The target was the RNA-binding protein Hfq from Bacillota.

Target sequence: MQNKINLQDNFLTRARRGKLNVTVFLMNGYQLRGVIAGFDPFVVVLMTDNKQQVIYKHAISTIVPERALELEAAVD

Starting binder sequence: SRIDPEAIRRLREVVERYPDPAELRRNALRPLRELARNGQGPQALAVLQMPNVSPEDAARHLRITLRHLERAAAQ

Computed backbone of the complex, before any changes:
């Protein structure tokens, strides 16, 4: 049972489906911008300037979408 | 589409109020859920809730995340 990360998966699914531009802030302070092309439990794949970048979730501080996404009440 | 500065301010207030990592972890959940509902913090919220992450590591992640959210709001 992995209820503790439901919002994360919900966000990633909706951002991918909507082809939403996001900014991925890395723990080391770098920023990557693009569209989420895919993900699994360990990585997020970001499409930036026609290149795929595989980013380990451990390296991610936060992901900021270009527009707000109302996530469902999986967290409530 | 921009990060709500008021929501970031509320998160910063919690971070400043609770320097103890375990207290910060417990008290940051509500402001992070507010941010996460608009898509602005789901990763940090997930880390705060992981049982295999120490309170110290969760607090460090949260403080870094707050800095990044503040940078994003200023852009």
């Amino acid at each position: 049972m992995q209820n503790k990360i439901n919002l994360q998966d919900n966000f990633l699914t909706r951002a991918r489906r909507g082809k939403l531009n996001v900014t991925v802030f890395l723990m080391n302070g770098y920023q990557l911008r693009g569209v989420i092309a895919g993900f699994d439990p360990f990585v997020v794949v970001l499409m930036t300037d026609n290149k795929q970048q595989v980013i380990y979730k451990h390296a991610i501080s936060t992901i900021v979408p270009e527009r707000a996404l109302e996530l469902e009440a999986a967290v409530d | 589409s921009r990060i709500d500065p008021e929501a970031i301010r509320r998160l910063r207030e919690v971070v400043e109020r609770y320097p103890d990592p375990a207290e910060l972890r417990r008290n940051a959940l509500r402001p992070l859920r507010e941010l996460a509902r608009n898509g602005q913090g789901p990763q940090a919220l997930a880390v705060l809730q992981m049982p295999n992450v120490s309170p110290e590591d969760a607090a460090r992640h949260l403080r870094i995340t707050l800095r990044h959210l503040e940078r994003a709001a200023a852009q």

All structures and binding outcomes described here came from a model, and none was measured.

The first variant changed binder Gln43 to Tyr. In helix 3 of the starting design, this glutamine hydrogen-bonded to Hfq Gln8 and rested against Hfq Ile60 and Ser61. The mutation was computed to be unfavorable and was dropped. The model could not place the variant reliably, but a rigid aromatic ring may have been too bulky for a site that held a polar amide.

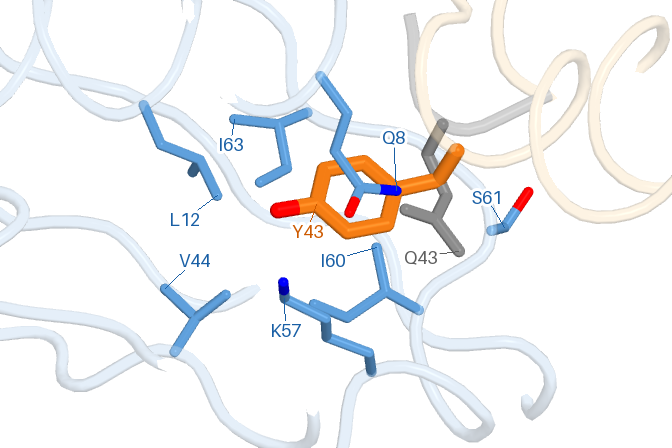
Binder Gln43 to Tyr, with the old side chain in gray, the new one in orange, and Hfq residues including Gln8, Ile60 and Ser61 in blue. Throughout, dashed lines are the polar contacts of just the one model drawn; the discussion ignores those that don't recur across predictions.

Binder Val47 to Arg altered a helix 3 residue that had no consistent contact with Hfq. By the model, this variant was less likely to bind than the starting design. Its position on the target was uncertain, so the contacts offered no explanation.

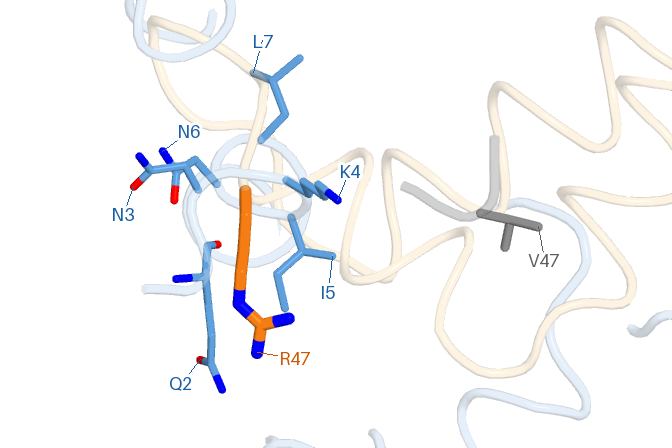
Binder Val47 to Arg, overlaid on the earlier design's pose near Hfq Lys4, Ile5 and Leu7.

The next variant paired binder Leu45 to Val in helix 3 with Ile64 to Phe in helix 4. Leu45 had only grazed Hfq Leu7, whereas Ile64 lay against Hfq Met27. The pair was computed to be unfavorable, with no dependable binding arrangement. Both replacements were still hydrophobic, which suggested that size or shape mattered at one or both sites.

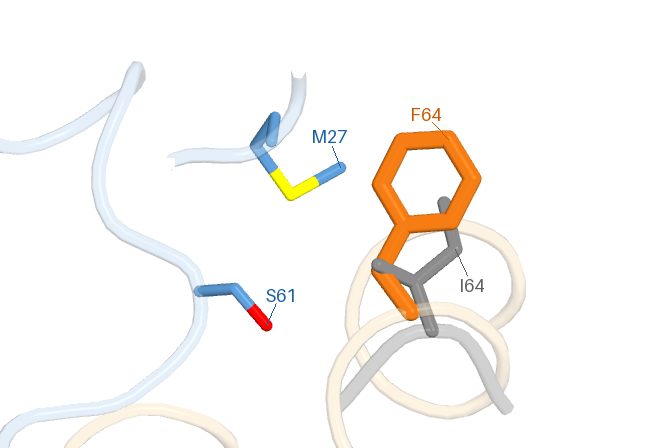
Binder Ile64 to Phe beside Hfq Met27 and Ser61.

Binder Met50 to His, in a loop without lasting target contact, came with His61 to Val in helix 4. His61 had touched Hfq Met27 and Ser61 and hydrogen-bonded to the serine's backbone. The model judged binding less likely and settled on no clear placement. Valine's side chain cannot form hydrogen bonds, a plausible cost, though neither mutation was tested alone.

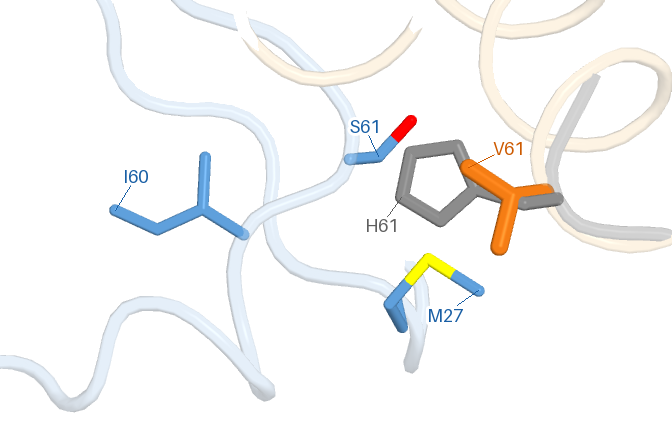
Binder His61 to Val, superimposed on the earlier design's pose with Hfq Met27, Ile60 and Ser61.

Binder Ala46 to Leu was then combined with Ile64 to Arg. The alanine, in helix 3, had brushed Hfq Gln8, and the isoleucine had met Hfq Met27. This combination was computed to be unfavorable, and its contacts could not be trusted. Leucine may have crowded a small space, or charged arginine may have been a poor partner for the nonpolar methionine.

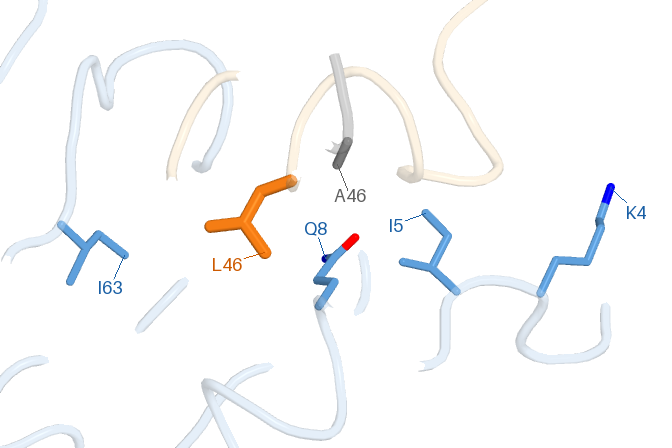
Binder Ala46 to Leu among Hfq Lys4, Ile5, Gln8 and Ile63.

Another variant carried binder Arg37 to Glu and His68 to Arg. Arg37, in helix 2, had shared a backbone hydrogen bond with Hfq Leu71, while His68, in helix 4, leaned on Hfq Phe25 and hydrogen-bonded to Hfq Ser61. Binding was predicted to be less likely, and no convincing complex emerged. Either the charge reversal or the loss of histidine's compact, polar ring could have been responsible.

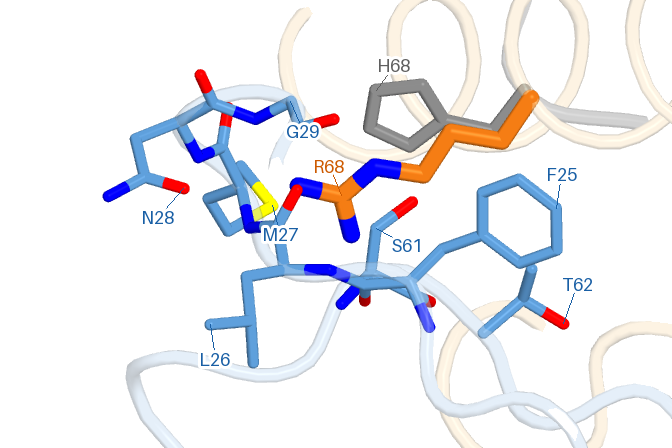
Binder His68 to Arg, laid over the earlier design's pose near Hfq Phe25, Ser61 and Thr62.

Binder Arg33 to Trp and Gln43 to Asn were tried together. Arg33, in helix 2, had no stable partner on the target, and Gln43 sat among Hfq Gln8, Ile60 and Ser61. The pair was computed to be unfavorable, so the starting design remained the running best. With no reliable structure, the contacts could not show which mutation was at fault.

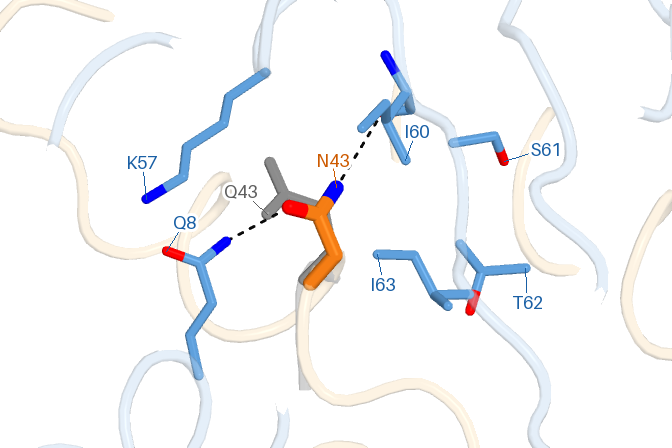
Binder Gln43 to Asn with Hfq Gln8, Lys57, Ile60 and Ser61.

Binder Gln43 to Asn appeared again, now with Gln40 to Phe. Gln43 still had its hydrogen bond to Hfq Gln8, while Gln40, in the loop before helix 3, only skimmed Hfq Thr62, Ile63, Pro65 and Ala68. By the model, this variant was far more likely to bind, and it became the running best. Phe40 nestled against Hfq Val64, Pro65 and Ala68, although binder Ile3 lost its packing against that valine. Asn43 kept the bond to Hfq Gln8 and added one to the backbone of Hfq Ile60. The ring probably covered the nonpolar patch better than glutamine had, and the shorter amide may have suited the backbone, but their contributions could not be separated.

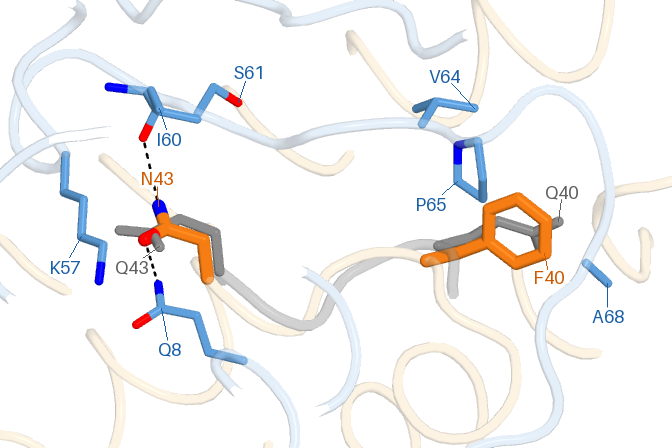
Binder Gln40 to Phe and Gln43 to Asn, with Hfq Gln8, Ile60, Val64, Pro65 and Ala68.

Onto that design went binder Arg33 to Tyr and Pro42 to Val. Arg33 still lacked a regular contact, while Pro42, in helix 3, sat against Hfq Leu7, Gln8 and Phe11. The pair was computed to be strongly favorable, and both mutations were carried forward. Val42 kept the same partners, and Tyr33 reached Hfq Leu7 and Glu72, hydrogen-bonding to the latter. Binder Arg2 also gained a hydrogen bond to the backbone of Hfq Pro65, and binder Arg37 met Hfq Ala74. Tyrosine may have extended the nonpolar interface, and valine may have fitted the target's helix better than the constrained proline.

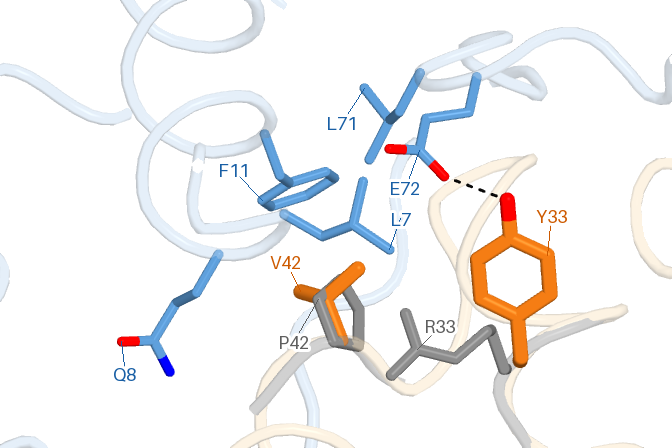
Binder Arg33 to Tyr and Pro42 to Val, with Hfq Leu7, Gln8, Phe11 and Glu72.

Binder Arg37 to Glu was next made alone. In the running best, the arginine formed backbone hydrogen bonds with Hfq Leu71 and Glu72 and lay along Hfq Glu72 and Ala74. The model found this variant less likely to bind, and arginine stayed. Glu37 retained only the bond to Hfq Leu71. Binder Tyr33 and Arg2 lost their hydrogen bonds to the target, although binder Leu69 gained contact with Hfq Thr62. Repulsion between the new carboxylate and Hfq Glu72 was a likely cause.

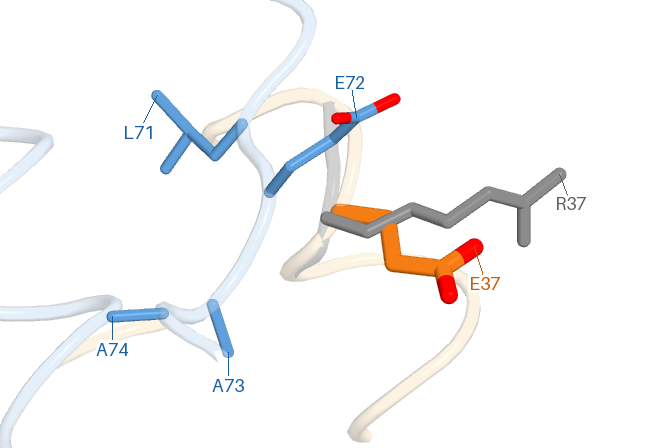
Binder Arg37 to Glu alongside Hfq Leu71, Glu72 and Ala74.

Binder Asn38 to Asp changed the neighboring helix 2 residue, whose backbone hydrogen-bonded to that of Hfq Leu69. The mutation was computed to be unfavorable and was set aside. The backbone bond survived, but binder Arg2 lost its contacts with Hfq Pro65 and Glu66, and binder Arg37 parted from Hfq Ala74. Since aspartate closely matches asparagine in size, the likelier problem was negative charge beside a target loop bearing Glu66, Glu70 and Glu72.

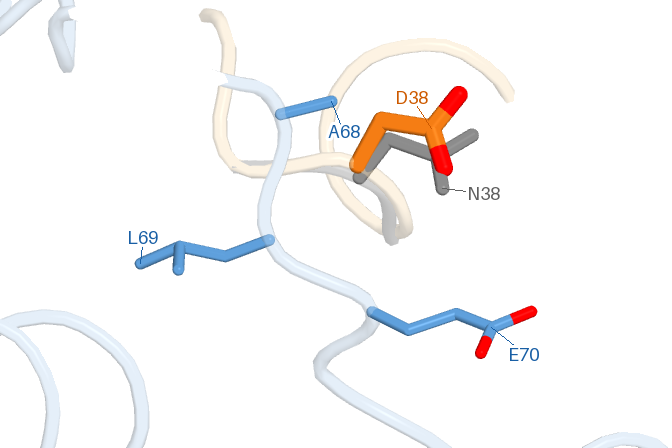
Binder Asn38 to Asp next to Hfq Ala68, Leu69 and Glu70.

Two loop mutations followed, binder Ile3 to Lys and Gly41 to Arg. Ile3 had only a glancing contact with Hfq Val64, and the backbone of Gly41 hydrogen-bonded to Hfq Thr62. The variant was far less likely to bind, by the model, and could not be positioned with any certainty. Glycine permits close approaches and unusual backbone angles that arginine may have prevented, though the lysine could also have contributed.

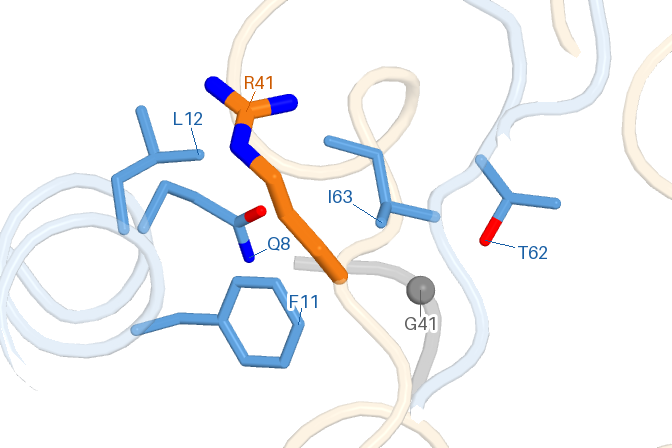
Binder Gly41 to Arg amid Hfq Gln8, Phe11, Thr62 and Ile63.

Binder Gly39 to Tyr was joined with Ile64 to Tyr. The loop glycine had made a backbone hydrogen bond with Hfq Leu69, and the isoleucine still rested on Hfq Met27. These mutations were computed to be strongly unfavorable, leaving no trustworthy view of the interface. A large ring may have distorted the loop, fitted poorly against the methionine, or both.

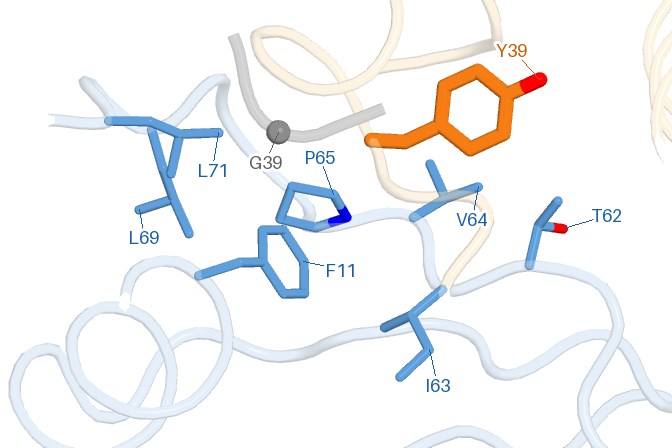
Binder Gly39 to Tyr with Hfq Phe11, Pro65, Leu69 and Leu71.

The next variant combined binder Arg30 to Ala in helix 2 with Arg71 to Glu in helix 4. Arg30 had no persistent target contact, and Arg71 only just reached Hfq Gly29 and Gln31. The pair was computed to be roughly neutral, and the running best was retained. Ala30 found no steady partner either, and Glu71 lightly brushed Hfq Phe25 and Gln31. Both positions probably lay too far toward the periphery to matter much.

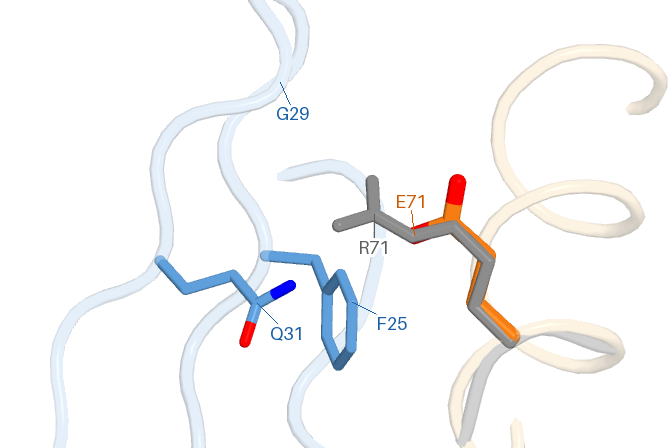
Binder Arg71 to Glu near Hfq Phe25, Gly29 and Gln31.

Binder Ala44 to Asn was tested with His68 to Gln. Ala44, in helix 3, had made marginal contact with Hfq Ser61, while His68 hydrogen-bonded to that serine and lay against Hfq Phe25. The model rated binding much less likely and gave no reliable placement. Glutamine can hydrogen-bond but offers no ring to the phenylalanine, and asparagine may have crowded the serine, so either could have mattered.

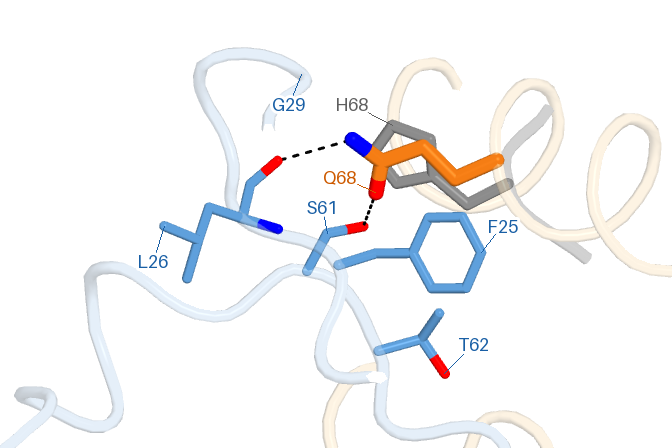
Binder His68 to Gln beside Hfq Phe25, Ser61 and Thr62.

Binder Asn38 to His revisited the residue whose backbone paired with Hfq Leu69. This single mutation was computed to be favorable and joined the running best. His38 preserved that pairing and formed a further hydrogen bond to the same leucine's backbone. Meanwhile, binder Gly39 lost its own bond to Hfq Leu69, and binder Arg37 lost contact with Hfq Ala74. Histidine plausibly offered a well-placed hydrogen-bonding group without aspartate's negative charge, enough to outweigh those losses.

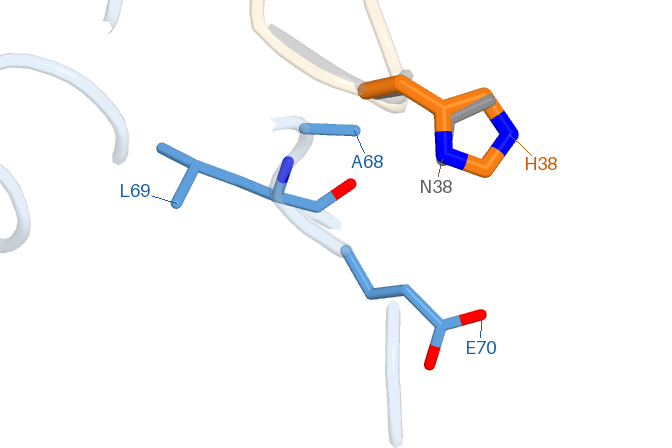
Binder Asn38 to His next to Hfq Ala68, Leu69 and Glu70.

Binder Phe40 to Gln and Val42 to Pro restored two starting residues. Phe40 had covered Hfq Val64, Pro65 and Ala68, and Val42 had met Hfq Leu7, Gln8 and Phe11. By the model, the variant was far less likely to bind, and it was not kept. Gln40 merely skimmed its patch, and Pro42 held on to Hfq Phe11 alone. Binder His38 lost its added bond to Hfq Leu69, and the hydrogen bond from binder His61 shifted from the backbone of Hfq Ser61 to that of Ile60. Binder Ile3 and Asn43 gained packing against Hfq Val64 and Ile60, respectively. The result suggested that nonpolar contact from Phe40, Val42 or both helped seat the wider interface.

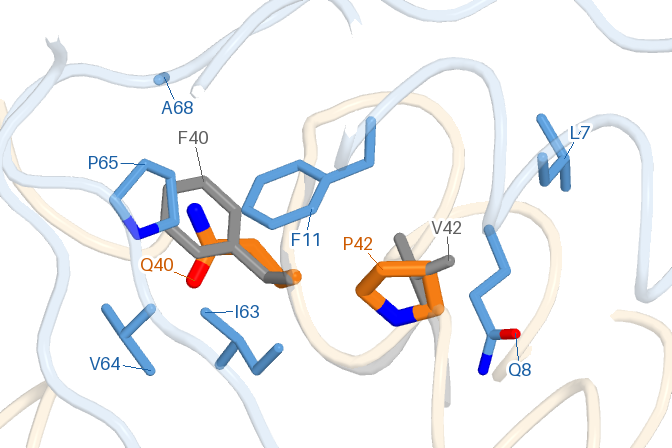
Binder Phe40 to Gln and Val42 to Pro, with Hfq Leu7, Gln8, Phe11, Val64, Pro65 and Ala68.

The best design overall carried Arg33 to Tyr, Asn38 to His, Gln40 to Phe, Pro42 to Val and Gln43 to Asn. By the model, it was far more likely to bind than the starting design, and its interface was predicted with confidence.

Final binder sequence: SRIDPEAIRRLREVVERYPDPAELRRNALRPLYELARHGFGVNALAVLQMPNVSPEDAARHLRITLRHLERAAAQ

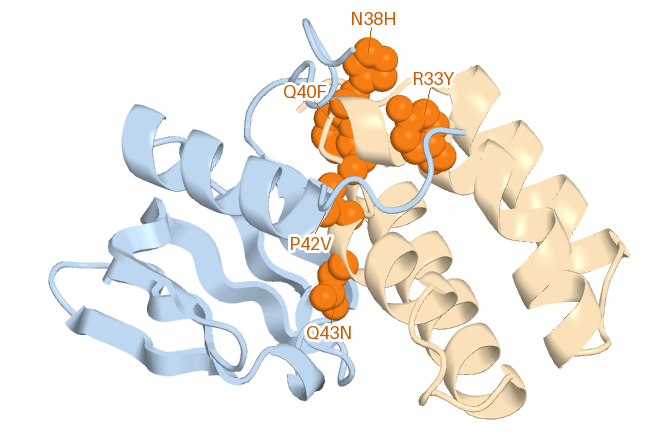
The final complex, with Hfq in pale blue, the binder in pale orange, and side chains that differ from the start as orange spheres.

Taken together, the predictions favored a binder that covered two largely nonpolar patches and hydrogen-bonded to the target's backbone. Aromatic Phe40 lay on Hfq Val64, Pro65 and Ala68, while compact Val42 met Hfq Leu7, Gln8 and Phe11, with aromatic Tyr33 also reaching that leucine. The short amide of binder Asn43 linked Hfq Gln8 to the Ile60 backbone, and the backbone of binder Gly41 bonded to Hfq Thr62. Along the acidic target loop containing Leu69 and Leu71, the model preferred arginine at binder position 37 and histidine at 38. Of the retained mutations, only that histidine was shown to be favorable on its own.

In helix 4, the favored design kept its original residues: polar rings at His61 and His68 for Hfq Ser61 and the nearby Met27 and Phe25, aliphatic Ile64 for Hfq Met27, hydrogen-bonding Thr65 for Hfq Ser61, and small Ala72 against Hfq Phe25 and Val64. The predictions argued against acidic side chains at binder positions 37 and 38, tyrosine at 43 and arginine at 47. Less conclusively, because those mutations came in pairs, they also disfavored bulky replacements for binder Gly39 and Gly41 and the substitutions tried at His61, Ile64 and His68.